The target was a bacterial transcriptional regulator, or possibly one domain of it. Its site combined a helical surface bearing threonine, arginine and leucine with a nearby strand whose backbone offered hydrogen bonds.

Target sequence: MVLTFPIPYSRSSMTTQFVTLEINLQESPAQLLQAIETGLRLSGEPLRWAITDVDLSRQKAIVEAIVIS

Starting antibody Fv: VH: EVQLVESGGGLVQPGGSLRLSCVASGLTVRRHAMSWVRQAPGKGLEWVSAILAGFDDTYYSDSVKGRFTISRDSSMNTLYLQMDSLRVEDTAVYFCARARYGQARPGNPSGNYFDYWGQGTLVTVSS VL: QSVVTQPPSVSAAPGQKVTISCSGGSFNIGGNGVSWYQQLPGTAPKLLIYDSNQRPSGIPDRFSGSKSGTSATLDITGLQTGDEADYYCGTEEGSGISVVFGGGTKLTVL

All structures and binding effects described here were computed, and none was measured. Numbering runs sequentially along each chain, and residues without a heavy-chain or light-chain label belong to the target.

The first variant combined heavy-chain L52Y and Y101W with light-chain G31S. The leucine had rested on target T38, R41 and L42, the tyrosine on L21 and L42, and the glycine backbone had hydrogen-bonded to K60. The predicted effect was strongly negative. No reliable pose emerged, possibly because larger rings crowded the helix.

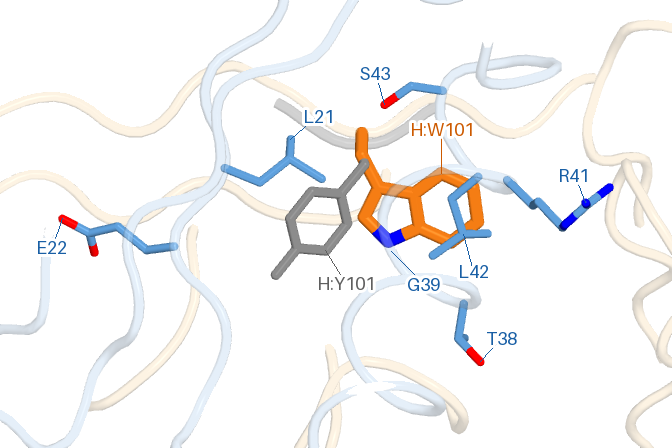
Heavy-chain Y101W, overlaid on the earlier pose, is shown near L21 and L42, with the old side chain gray, the new one orange and target residues blue. Each close-up shows one of several predicted models, with close polar atoms joined by dashes; the text follows the consensus of the predictions, so the two can differ.

Heavy-chain L52A shortened that same leucine, while heavy-chain Y59L replaced a tyrosine grazing target T38. The pair was predicted to diminish binding sharply. The binding mode became uncertain, perhaps through reduced contact with the helix.

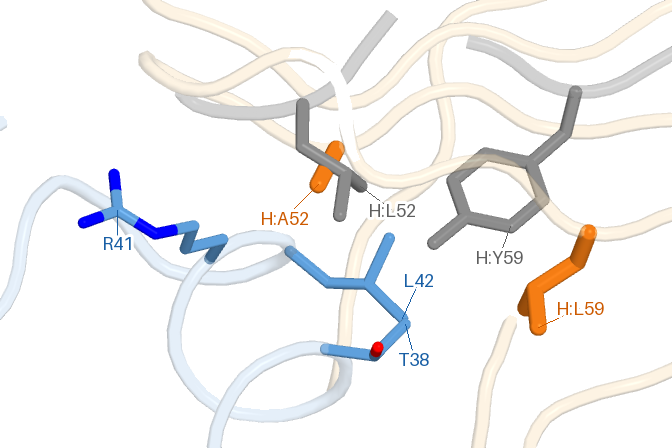
Heavy-chain L52A and Y59L are shown with target T38, R41 and L42.

Heavy-chain L52D put a charge on the helix, and heavy-chain H32A removed a ring lying against target S69. This was predicted to be harmful. Although aspartate can pair with arginine, no convincing complex formed, and burying its charge near L42 may have been costly.

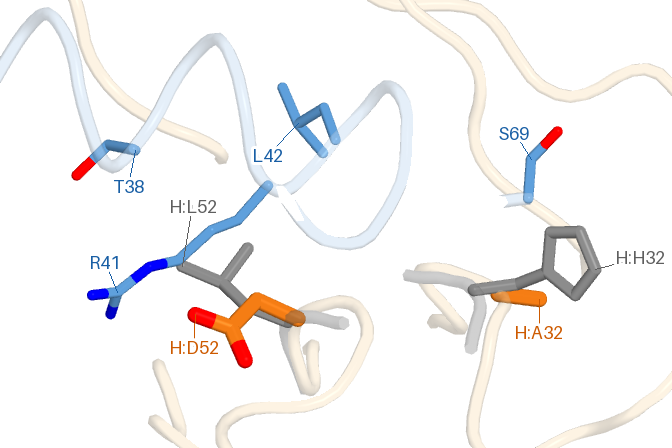
Heavy-chain L52D and H32A are shown with target T38, R41, L42 and S69.

Heavy-chain Y101N and G102K came with light-chain G96D. The tyrosine had contacted target L21 and L42, while the glycines had skimmed T20 and L21, and L42, respectively. The predicted effect was strongly negative. The pose was unresolved, and polar groups plausibly suited these leucines poorly.

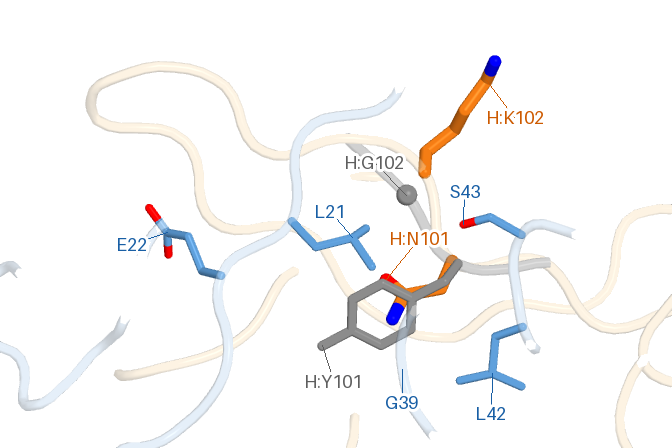
Heavy-chain Y101N and G102K are shown around target L21, E22 and L42.

Heavy-chain F55Y, R100H and G102A altered a ring against target R41, an arginine brushing Q17, L42 and S43, and the glycine beside the strand. Together they were predicted to diminish binding. Without a dependable pose, the cause remained unclear.

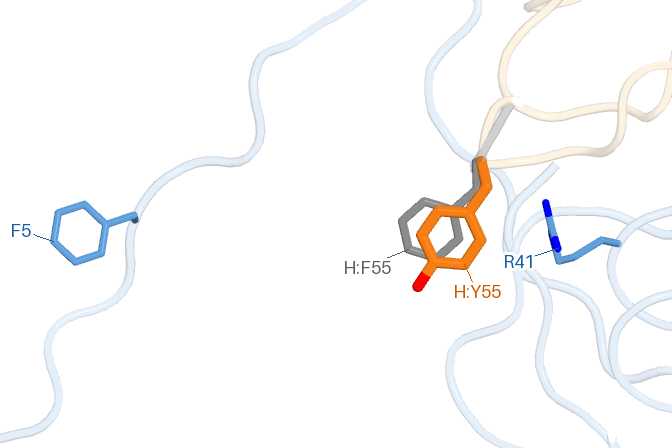
Heavy-chain F55Y is shown with target F5 and R41.

In heavy-chain R31E, A33V and A104T, the original residues had touched target I68, L42 and the T20–E22 stretch, respectively, with the last also bonding backbone to backbone with T20. The set was predicted to be very harmful. Its placement was uncertain, and branched side chains may have fitted badly where alanines had sat.

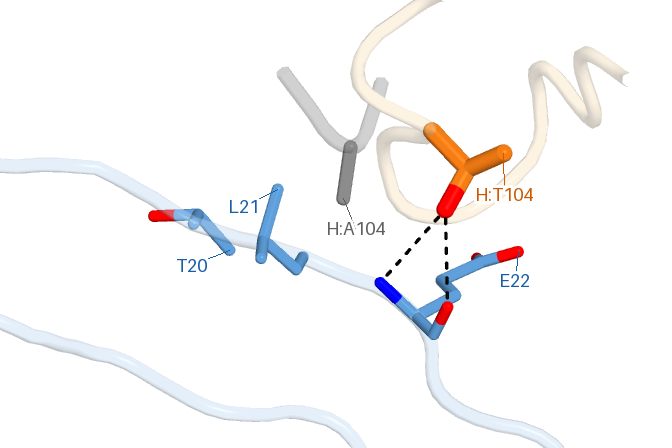
Heavy-chain A104T is shown beside target T20, L21 and E22.

Heavy-chain A104V enlarged the same strand-facing alanine, and heavy-chain A99M extended one that scarcely reached target L42. Predicted binding diminished greatly. No trustworthy pose was found, though crowding at the strand was again a possibility.

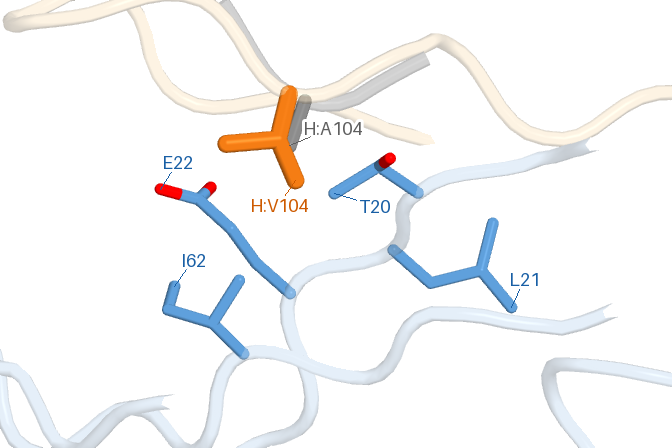
Heavy-chain A104V is shown with target T20, L21, E22 and I62.

Heavy-chain L52I and A53M were joined by light-chain I97V. The leucine and isoleucine had both met target T38 and L42, while the alanine lay against R41 and G44, its backbone hydrogen-bonded to R41. The predicted effect was strongly negative. The complex was poorly defined, perhaps because methionine obstructed that close backbone approach.

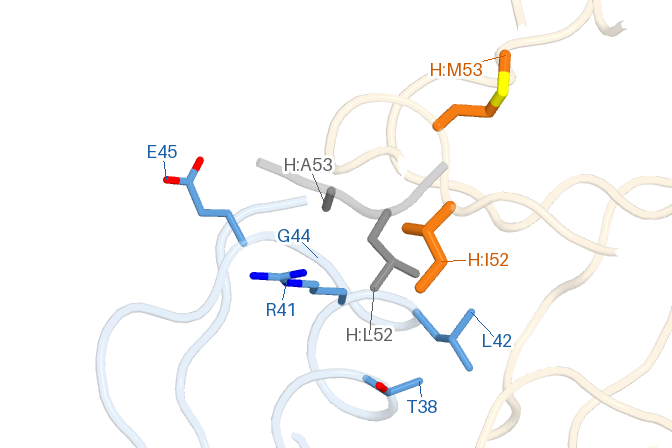
Heavy-chain L52I and A53M are shown near target R41, L42 and G44.

Heavy-chain L52Y returned to the helix alongside heavy-chain Q103L and G107L. The glutamine had contacted target V19 and hydrogen-bonded to the T20 backbone, and the glycine had grazed R58. These mutations were predicted to be very harmful. No pose was credible, and leucine's inability to form the glutamine's side-chain bond may have contributed.

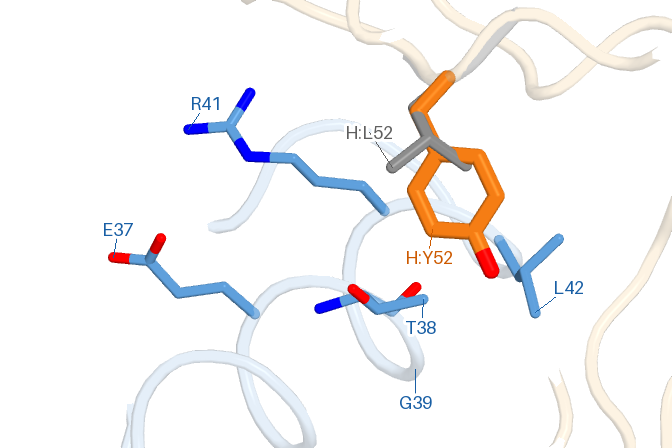
Heavy-chain L52Y, overlaid on the earlier pose, is shown near target T38, R41 and L42.

Heavy-chain A99I enlarged the alanine at the edge of target L42, and light-chain G31T replaced the glycine bonded to K60. The pair was predicted to boost binding and became the best design so far. Isoleucine settled against L42, while threonine kept the K60 bond and added one to N24. Light-chain G94 and S95 also bonded to N24, and the latter to Q26, although heavy-chain N112 loosened from L42 and light-chain I97 from T38. Fuller nonpolar contact and the new bonds probably outweighed those losses.

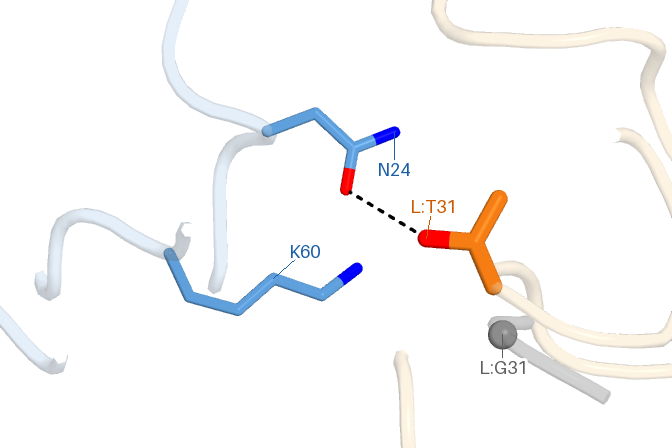
Light-chain G31T is shown with target N24 and K60.

On this new background, heavy-chain L52P and F55Q replaced the leucine spanning target T38, R41 and L42 and a phenylalanine whose backbone now bonded to R41. The predicted effect was positive, and both were carried forward. Each new residue leaned on R41, the heavy-chain G54 backbone bonded to it, and heavy-chain Y59 bonded to T38. Several contacts disappeared, including the heavy-chain D57 salt bridge to R41 and the light-chain T31 bond to N24. Proline may have stiffened the loop usefully, but neither mutation was tested alone.

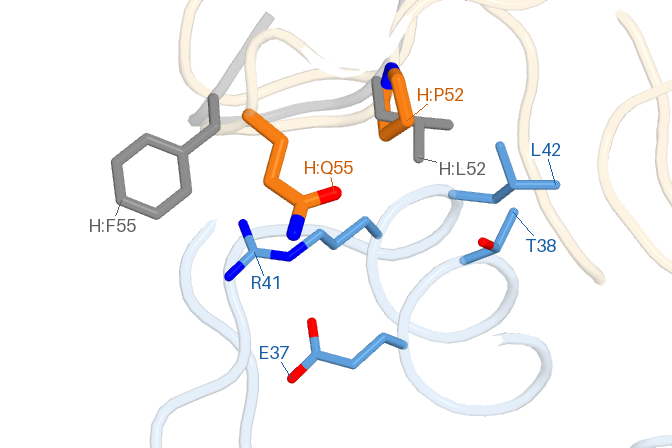
Heavy-chain L52P and F55Q are shown with target E37, T38, R41 and L42.

Heavy-chain L27Y and S110K changed residues in faint contact with target S12 and E22, respectively. They were predicted to diminish binding substantially. Despite the opportunity for lysine to pair with glutamate, the pose became unreliable, and the earlier contacts did not explain why.

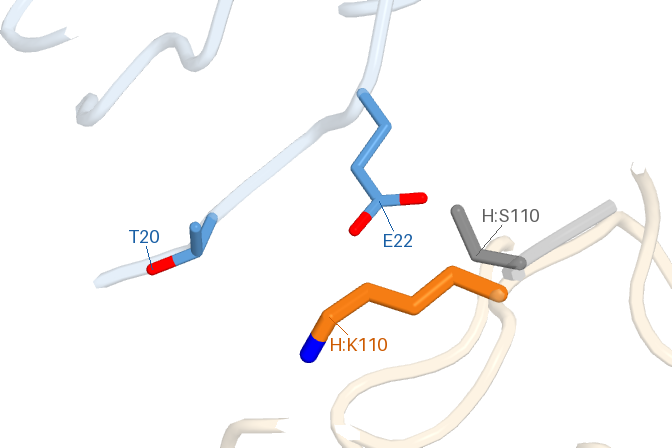
Heavy-chain S110K is shown near target T20 and E22.

Heavy-chain A104V, at the target strand, was retried with light-chain T31N and I97M, where threonine had bonded to K60 and isoleucine had touched T38 and L42. The predicted effect was strongly negative. Yet all three positions kept their contacts, and asparagine also reached R58. Light-chain N32 lost its bond to N24, but with contacts gained elsewhere, this hardly explained so large a decline.

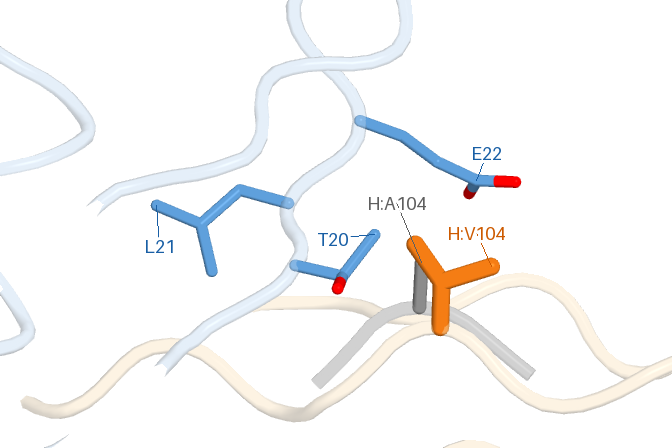
Heavy-chain A104V is shown against target T20, L21 and E22.

Heavy-chain Q55Y and G102F and light-chain G94Y introduced rings. The glutamine had rested on target R41, while the glycines had brushed T20 and L21, and N24, respectively. The combination was predicted to be very harmful. No clear binding mode remained, suggesting that the glycine positions lacked room or needed flexibility.

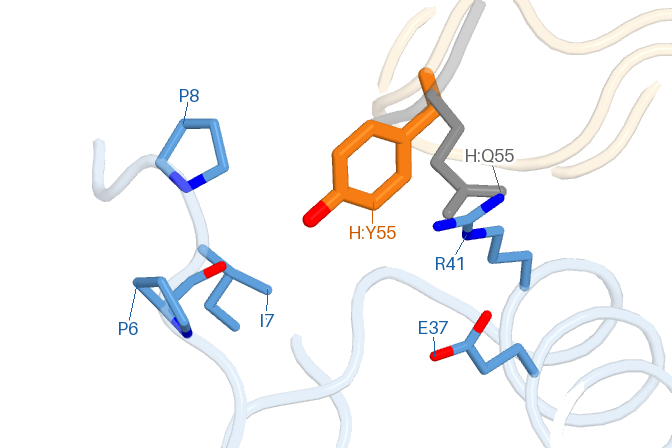
Heavy-chain Q55Y is shown near target P6, I7, P8, E37 and R41.

Heavy-chain R100V and N112S and light-chain E92Q all altered marginal contacts: the arginine with target Q17, L42 and S43, the asparagine with L42, and the glutamate with N24. They were predicted to be helpful, yielding the best design so far. The new residues stayed peripheral, but heavy-chain Y101 gained contact with I23 and G39, and the heavy-chain S110 backbone bonded to E22. Heavy-chain Y59 lost its T38 bond, and light-chain I97 left L42. The benefit was probably indirect, through better seating of the long heavy-chain loop.

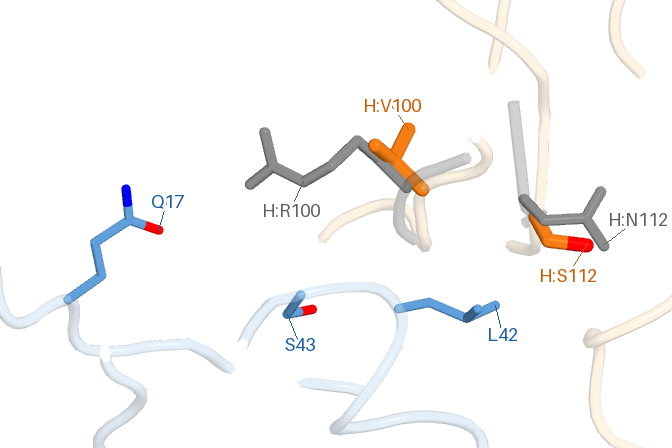
Heavy-chain R100V and N112S are shown with target Q17, L42 and S43.

Light-chain N32Y and S95N replaced an asparagine hydrogen-bonded to target N24 and K60 and a serine touching A35. The pair was predicted to diminish binding sharply. Both new residues bonded to N24, but the asparagine's K60 bond vanished, as did the light-chain G94 bond to N24 and the heavy-chain Y101 contacts with I23 and G39. The larger residues may have displaced neighboring loops.

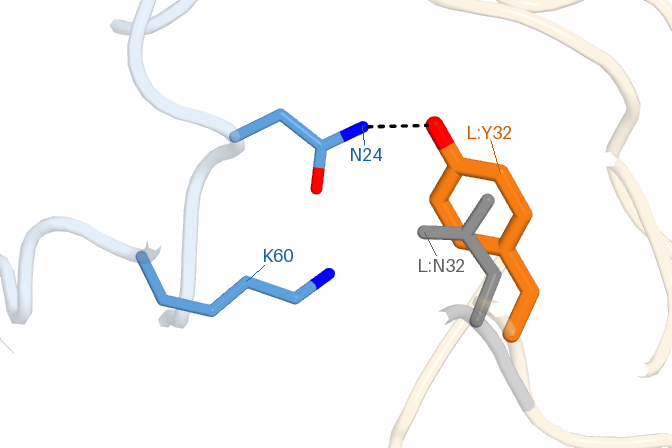
Light-chain N32Y is shown with target N24 and K60.

The best design overall carried heavy-chain L52P, F55Q, A99I, R100V and N112S with light-chain G31T and E92Q. Its modelled interface was well defined, and its predicted binding was far better than at the start.

Final design: VH: EVQLVESGGGLVQPGGSLRLSCVASGLTVRRHAMSWVRQAPGKGLEWVSAIPAGQDDTYYSDSVKGRFTISRDSSMNTLYLQMDSLRVEDTAVYFCARIVYGQARPGNPSGSYFDYWGQGTLVTVSS VL: QSVVTQPPSVSAAPGQKVTISCSGGSFNIGTNGVSWYQQLPGTAPKLLIYDSNQRPSGIPDRFSGSKSGTSATLDITGLQTGDEADYYCGTQEGSGISVVFGGGTKLTVL

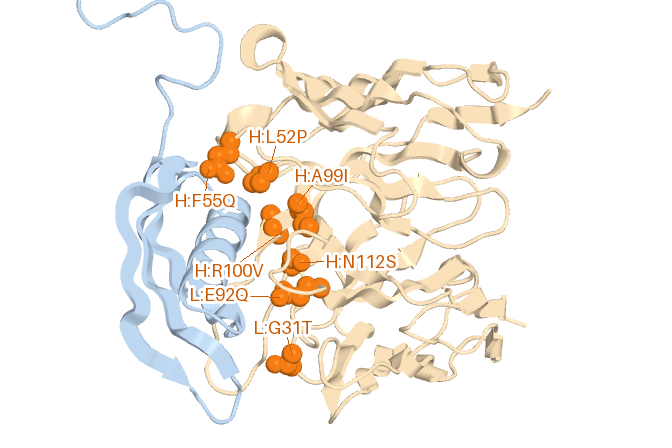
The final complex is shown with the target pale blue, the binder pale orange and the mutated side chains as orange spheres.

The predictions favored nonpolar cover for target L42, supplied by heavy-chain A33, I99 and Y101, with the tyrosine bridging helix and strand. Target R41 was best met by heavy-chain P52 and Q55 and the backbone of a small heavy-chain A53. At target T20, the favored arrangement used hydrogen bonds from heavy-chain Q103 and the A104 backbone, while N24 and K60 suited compact polar partners at light-chain T31 and N32 and the light-chain G94 backbone. The changes to avoid appeared to be enlarging heavy-chain G102 or A104, replacing heavy-chain Y101, and placing tyrosine at heavy-chain 52 or 55 or light-chain 32. Because mutations always came in groups, each of these preferences remained an inference.